User: The target is a bacterial acylphosphatase, and the binder is a nanobody.
Target sequence: MNANAHVTIRIRGRVQGVLFRHAAKREAETLGITGFVRNESDGSVYIEAEGKRDALRTFTDWCRKGPMFARVDSVEIRNGTIKHFPDFRAS
Starting nanobody: QLQLVESGGGLVQAGGSMRLSCAASGSLISIAAGWHRQAPGKQRELVAAISGSSTLYDDSVKGRFTISRDNTKNTVYLQMNSLKVEDTAVYYCARVVKLRGKRYVYWGQGTQVTVSS

The two are predicted to dock like this:
């Protein structure tokens, strides 16, 4: 079954104030991924993403690079439970 | 290396327009350009970026600001329309250069934009 999967992603580095959330939303929408992205008070970026396995792999590979002005130091990915997000939101 | 010369800032009334320019000289090829701004007491934040034909904007400026470039002049522009008092900040041009697999950011000295109501 080519079912949707859910991942949580935490991104650390110089990742806030570099339009990470907007870039992630654009990338997710291009890949057909739903979920959300937000800035965290500890300076990290937090994402929950749902989509097909291949799309999620492409998306998480993108997160390891980030937009051009970001410096990504680490990316932590965990599997999660499907929540059926209707779109991809940046907050 | 890469030298950035910014121009175009100043005082403008709310609702007005202003165009910032950032000319680059030197031998390094930039892979991306952007405009950051820093309001008093706030951190410097990227508001517009261009890489190849792709552009990216902060939501607070989307639809009002346009980043563009003229490759023949090695110049990047920020057209700012419908300016608000909240847009008051020092605006910094930045260029990203890739050297030996690493990304480096070169900064202009900044230009003040002040929007009066």
């Amino acid at each position: 079954m080519n079912a949707n999967a859910h991942v949580t992603i935490r991104i650390r580095g110089r990742v806030q104030g570099v339009l990470f959330r907007h870039a992630a939303k654009r990338e997710a929408e291009t890949l057909g991924i739903t979920g959300f992205v937000r800035n965290e008070s500890d300076g990290s970026v937090y994402i929950e993403a749902e989509g097909k396995r291949d799309a999620l792999r492409t998306f998480t590979d993108w997160c390891r690079k980030g937009p051009m002005f970001a410096r990504v130091d680490s990316v932590e990915i965990r599997n999660g439970t499907i929540k059926h997000f209707p779109d991809f939101r940046a907050s | 290396q890469l030298q950035l010369v910014e121009s175009g800032g100043g005082l403008v009334q709310a609702g007005g327009s202003m165009r910032l320019s950032c000319a680059a000289s030197g031998s390094l090829i930039s892979i991306a350009a952007g405009w950051h701004r820093q309001a008093p007491g706030k951190q410097r934040e990227l508001v517009a970026a261009i890489s190849g034909s792709s552009t990216l904007y902060d939501d607070s400026v989307k639809g009002r600001f346009t980043i563009s470039r003229d490759n023949t002049k090695n110049t990047v522009y920020l057209q700012m329309n419908s300016l608000k008092v909240e847009d008051t900040a020092v605006y910094y041009c930045a260029r990203v250069v890739k050297l030996r697999g690493k990304r480096y950011v070169y900064w202009g000295q900044g230009t003040q934009v002040t929007v009066s109501s």
Where is the site?

Model: It spans two target loops and a helix. In one loop, Met68 meets binder Ile31, Ala32 and Arg103, while Phe69 sits among binder His36, Leu46, Ala49, Ala94, Val96 and Val105. In the other, target Gly17 forms a backbone hydrogen bond with binder Leu46. The binder's CDR2 lies against target Leu19 and the helix residues His22, Ala23 and Arg26.

Numbering runs sequentially along each chain, not by an antibody scheme. All structures and binding outcomes here are computed predictions, with no experiment behind them.

User: What does S54F with T55H do?

Model: Predicted binding is weaker than for the parent, meaning the best design so far. Binder Ser54 only grazes target Arg26, whereas Phe54 packs against Arg26 and Met68. Binder His55 keeps the backbone hydrogen bond to target Arg26. These contacts don't explain the loss.

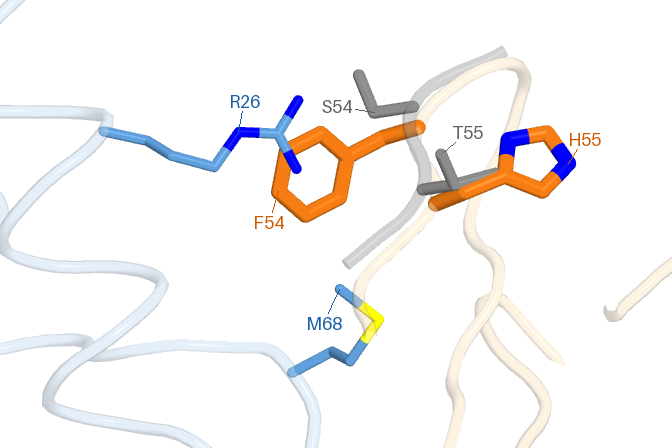
S54F and T55H beside target Arg26 and Met68, with old side chains gray, new ones orange and target residues blue. Throughout, dashed lines are the polar contacts of just the one model drawn; a bond that most other predictions lack is treated as absent in the text.

User: And L56W with R103M?

Model: This mutant is a far poorer predicted binder. In the parent, Leu56 rests on target Leu19, His22 and Ala23, and binder Arg103 hydrogen-bonds to the backbone of target Pro67. The mutant has no reliable pose, but tryptophan may crowd the helix, and methionine lacks arginine's hydrogen-bond donors.

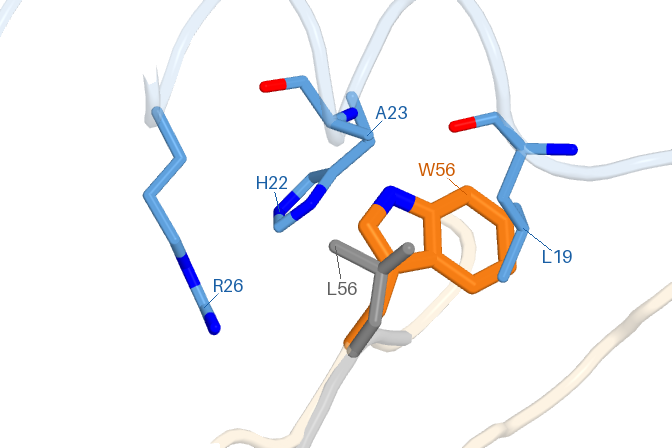
L56W overlaid on the parent's pose, with target Leu19, His22, Ala23 and Arg26.

User: How about G34M and S54W?

Model: Predicted binding is much weaker. Binder Gly34 and Ser54 lightly touch target Phe69 and Arg26, respectively. Their large replacements may lack room, though the modelled complex is too uncertain to show it.

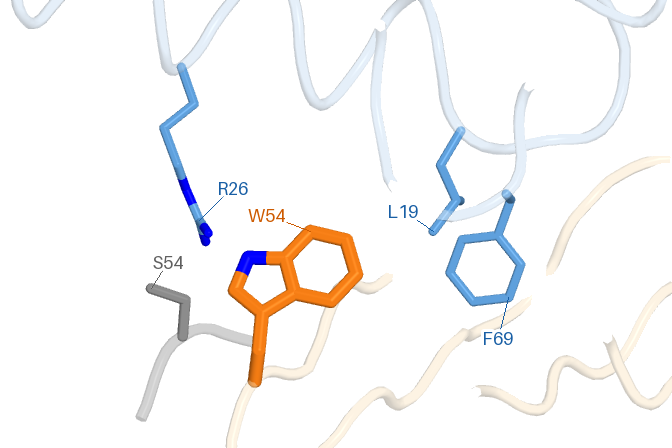
S54W with target Leu19, Arg26 and Phe69.

User: What happens with I31M and S51L?

Model: They give a much poorer predicted binder. Both positions border target Met68, which binder Ile31 packs against and Ser51 brushes. Longer side chains could disturb that fit, but their placement is unresolved.

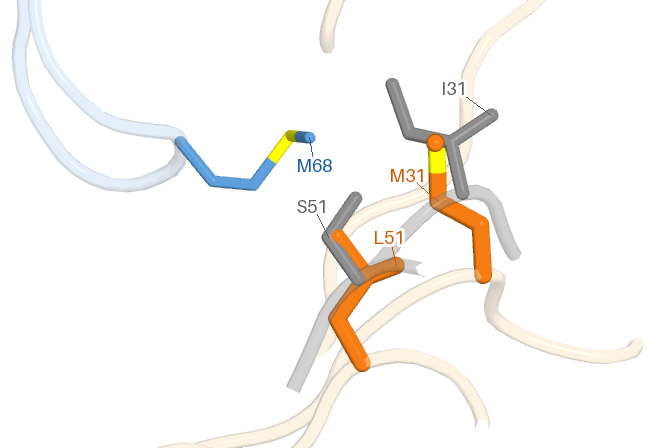
I31M and S51L around target Met68.

User: What about I31V, T55Q and L56H?

Model: Predicted binding is far weaker, and no dependable pose emerges. Valine shortens a binder side chain that meets target Met68, while histidine puts a polar ring where leucine covers target Leu19 and Ala23. Either could cost nonpolar packing, and T55Q may also contribute.

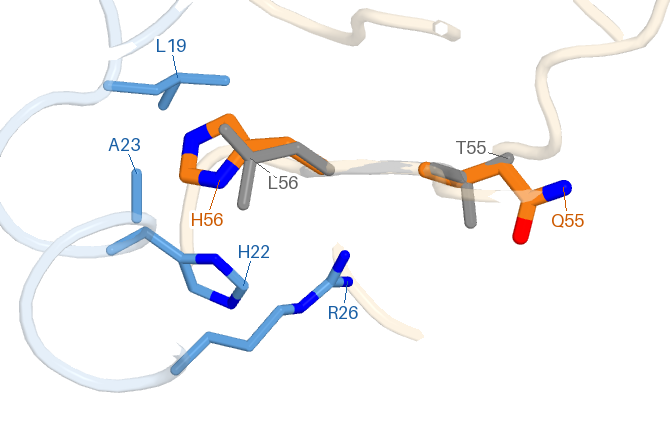
L56H and T55Q overlaid on the parent's pose, with target Leu19, His22, Ala23 and Arg26.

User: How does A32T with L56D fare?

Model: It is a poorer predicted binder, with uncertain geometry. Threonine adds bulk where binder Ala32 meets target Met68. Aspartate brings a charge to the largely nonpolar patch under binder Leu56, where shedding its water would probably be costly.

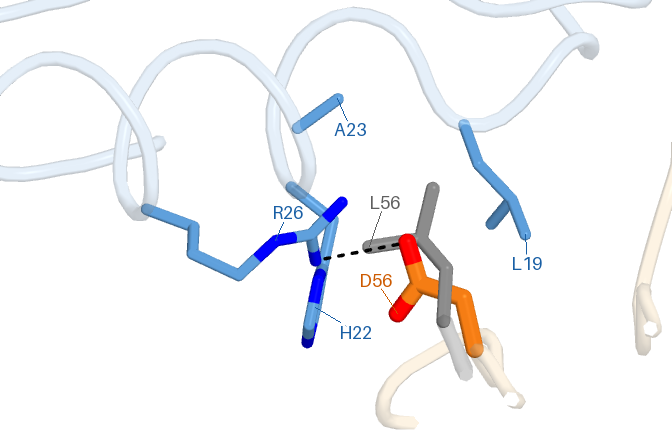
L56D with target Leu19, His22, Ala23 and Arg26.

User: And T55Y, Y57L and R103V together?

Model: Predicted binding is much weaker. The new side chains can't be placed reliably, but valine cannot reproduce the hydrogen bond from binder Arg103 to target Pro67. The two CDR2 edits, near the target helix, may share responsibility.

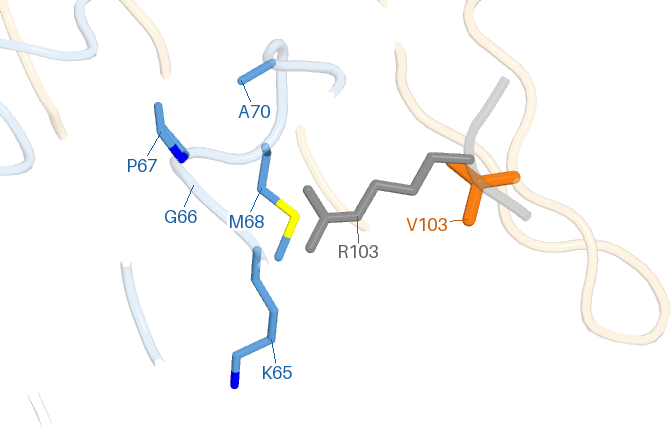
R103V overlaid on the parent's pose, with target Lys65, Gly66, Pro67, Met68 and Ala70.

User: What do I29K and S51T do?

Model: They make a better predicted binder, which becomes the parent. Binder Thr51 packs against target Met68, which serine only brushed. An added methyl group may fill space that suits the earlier leucine less well. Binder position 29 has no steady target contact before or after, although its effect can't be separated out.

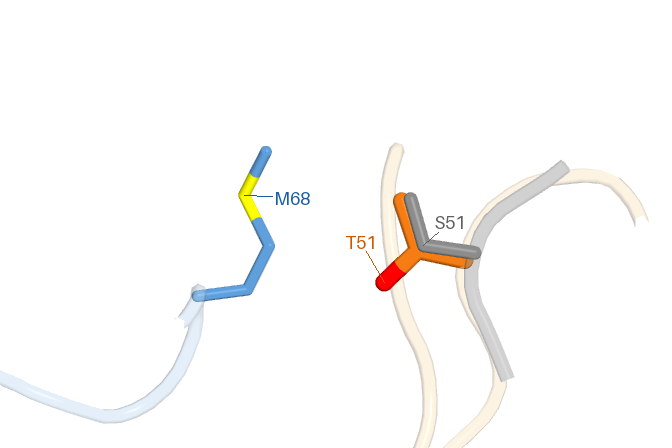
S51T beside target Met68.

User: How about A33N, D58M and A94V?

Model: This mutant is a far poorer predicted binder, without a trustworthy pose. In the parent, Ala94 packs against target Phe69 and binder Ala33 grazes it, so larger residues may crowd the ring. D58M also replaces a side chain that rests on target Leu19.

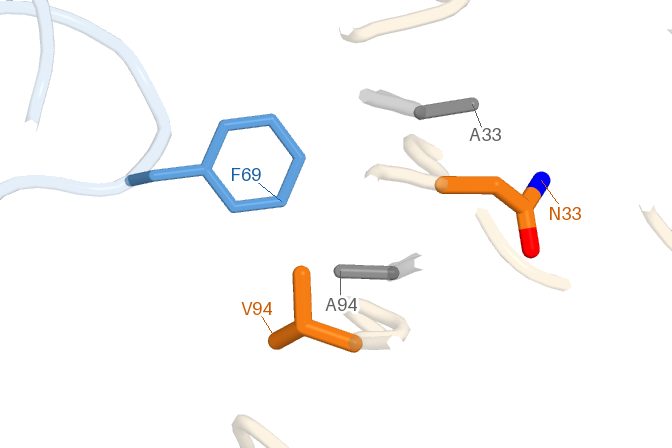
A94V and A33N around target Phe69.

User: What comes of Y104E with V105I?

Model: Predicted binding is stronger, and both edits carry forward. Binder Ile105 meets target Phe69 as valine did, offering slightly more nonpolar surface. Neither residue at binder position 104 steadily touches the target, but neighbouring Arg103 gains packing against target Lys65 and a hydrogen bond to the Gly66 backbone. Either edit might help CDR3 settle against this loop.

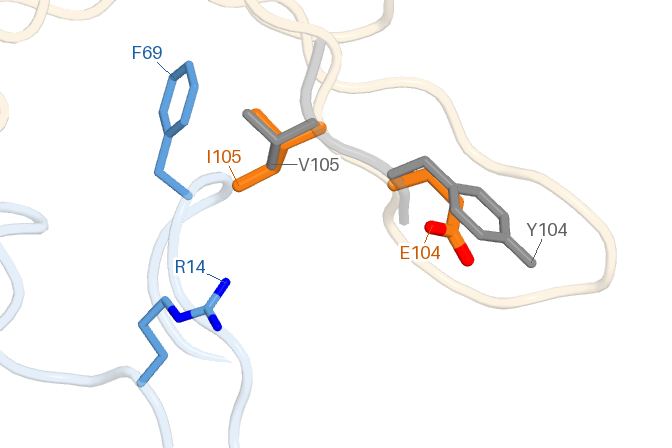
V105I and Y104E with target Arg14 and Phe69.

User: And S54W, V96F and I105W?

Model: The result is a much poorer predicted binder. In this parent, Ser54 hydrogen-bonds to target Arg26, and binder Val96 and Ile105 both touch target Phe69. Large aromatic replacements plausibly overfill the space around that ring, though the mutant's arrangement is unclear.

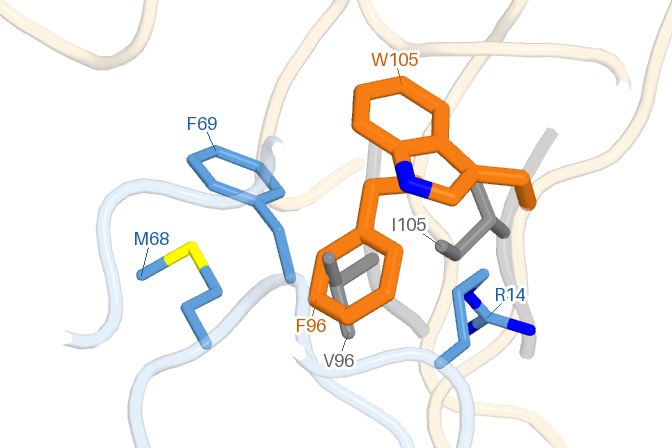
V96F and I105W with target Arg14, Met68 and Phe69.

User: What about A32I and A94G?

Model: Predicted binding is far weaker. Binder Ala32 touches target Met68, and binder Ala94 touches target Phe69. With no reliable pose, the reasons are guesses: isoleucine may be too large, while glycine removes a packing methyl group and may loosen the backbone.

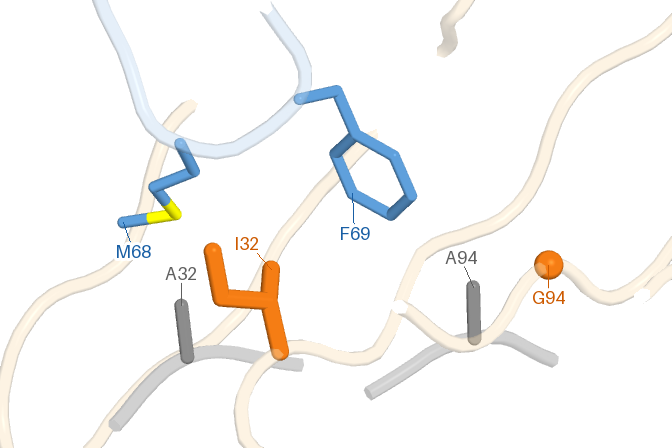
A32I and A94G with target Met68 and Phe69.

User: How does G34Y with R103F turn out?

Model: It is a far poorer predicted binder. The parent's Arg103 hydrogen-bonds to the backbone of target Lys65, Gly66 and Pro67, which a phenylalanine side chain cannot do. Tyrosine also adds a ring where binder Gly34 lies close to target Phe69. Neither new residue can be located with confidence.

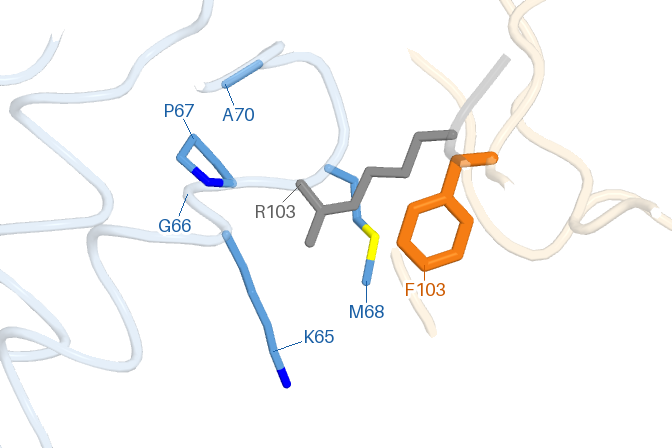
R103F overlaid on the parent's pose, with target Lys65, Gly66, Pro67, Met68 and Ala70.

User: And A32V with R103W?

Model: Predicted binding is much weaker, and the pose is again uncertain. Tryptophan is unlikely to match arginine's flexible reach along the target backbone. Valine may crowd target Met68, as suspected for threonine and isoleucine at binder position 32.

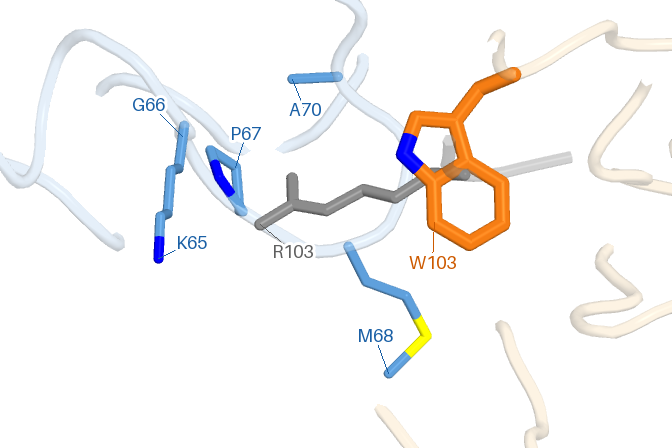
R103W with target Lys65, Gly66, Pro67, Met68 and Ala70.

User: What do A49L, S53P and K98M do?

Model: This mutant is a better predicted binder and takes over as parent. Binder Leu49 packs against target Phe69, as alanine did, and may fill the space beside the ring more fully. Binder positions 53 and 98 make no lasting target contact in either design, but could act indirectly, for instance through proline stiffening CDR2.

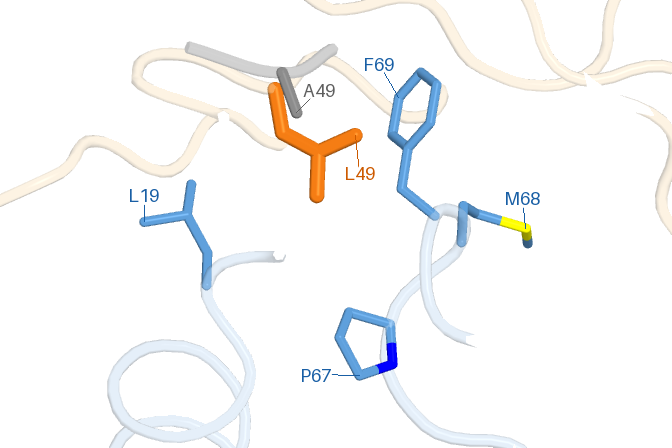
A49L with target Leu19, Pro67, Met68 and Phe69.

User: How about K29I, T55A and M98R?

Model: Predicted binding is weaker. Binder Ala55 keeps the backbone hydrogen bond to target Arg26, and binder positions 29 and 98 still lack steady contacts. However, binder Leu56 and Asp58 both lose target Leu19, and Leu56 now meets target Arg26. That shift may explain the loss, but it can't be traced to one edit.

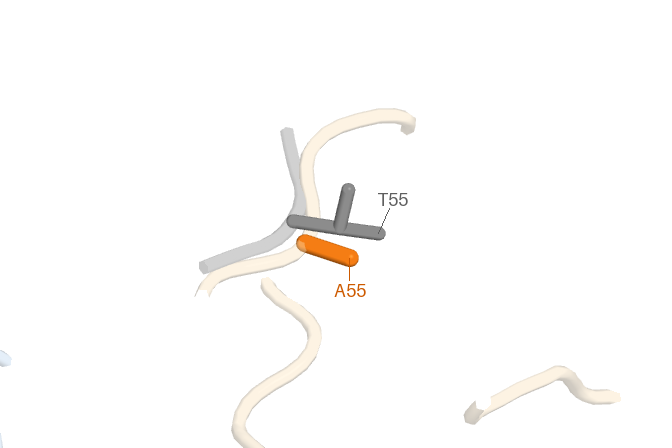
T55A, with no target residue near enough to draw.

User: What happens with L56Q and D58S?

Model: They yield a poorer predicted binder. Binder Gln56 hydrogen-bonds to and packs against target Arg26, giving up leucine's contacts with Leu19, His22 and Ala23. Binder Ser58 only skims target Leu19, and binder Thr55 loses its backbone bond to Arg26. The new polar contact apparently doesn't repay these losses.

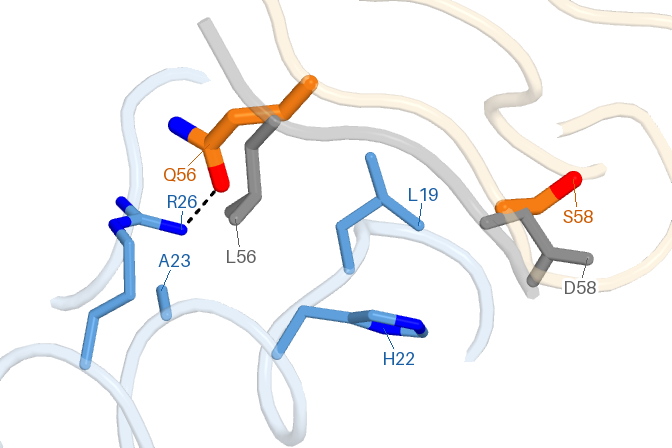
L56Q and D58S with target Leu19, His22, Ala23 and Arg26.

User: And L49F, S54G and Y57K?

Model: Predicted binding is far weaker. Binder Phe49 keeps target Phe69 and also reaches Leu19 and Pro67, while binder positions 54 and 57 lose their faint contacts. That alone doesn't explain so large a drop. The ring may strain the fit, or the other edits may unsettle CDR2.

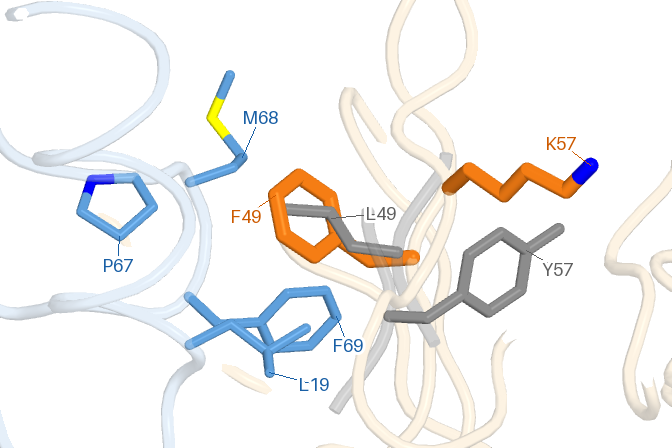
L49F and Y57K with target Leu19, Pro67, Met68 and Phe69.

User: Which design is best overall?

Model: The one carrying I29K, A49L, S51T, S53P, K98M, Y104E and V105I. It is a far better predicted binder than the start, with a confidently modelled interface.
Its sequence: QLQLVESGGGLVQAGGSMRLSCAASGSLKSIAAGWHRQAPGKQRELVALITGPSTLYDDSVKGRFTISRDNTKNTVYLQMNSLKVEDTAVYYCARVVMLRGKREIYWGQGTQVTVSS

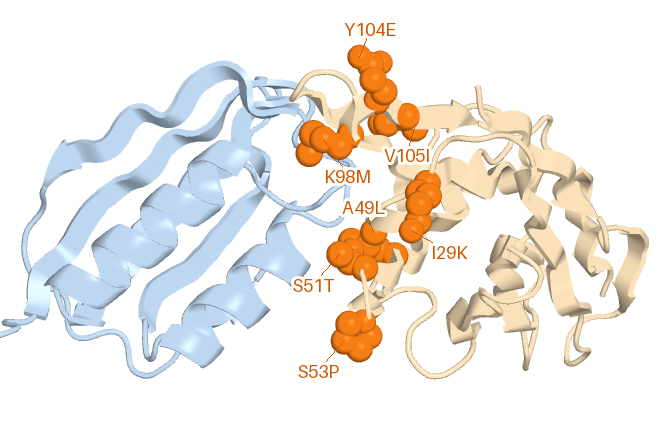
The whole final complex, with the target pale blue, the binder pale orange and side chains that differ from the start as orange spheres.

User: What does this target want from a binder?

Model: The predictions favor a snug, mostly nonpolar fit around target Met68 and Phe69. Binder Ile31, Ala32, Thr51 and Val96 meet the methionine, while His36, Leu46, Leu49, Ala94, Val96 and Ile105 surround the phenylalanine. Each improved mutant includes a somewhat larger, nonaromatic side chain here, though none is tested alone.

They also favor arginine at binder position 103, which in the best design hydrogen-bonds to the backbone of target Lys65, Gly66, Pro67 and Ala70. Across the site, binder Leu56 supplies aliphatic packing against target Leu19 and the helix, with binder Asp58 also touching Leu19. Further hydrogen bonds link binder Asp59 to target His22, and the backbones of binder Leu46 and Thr55 to target Gly17 and Arg26, respectively.

Because the edits come in groups, single-position lessons are tentative. Still, the predictions argue against replacing binder Arg103 or Leu56, enlarging Ala32 or Gly34, resizing Ala94, or adding aromatic bulk at binder positions 49, 54, 96 and 105.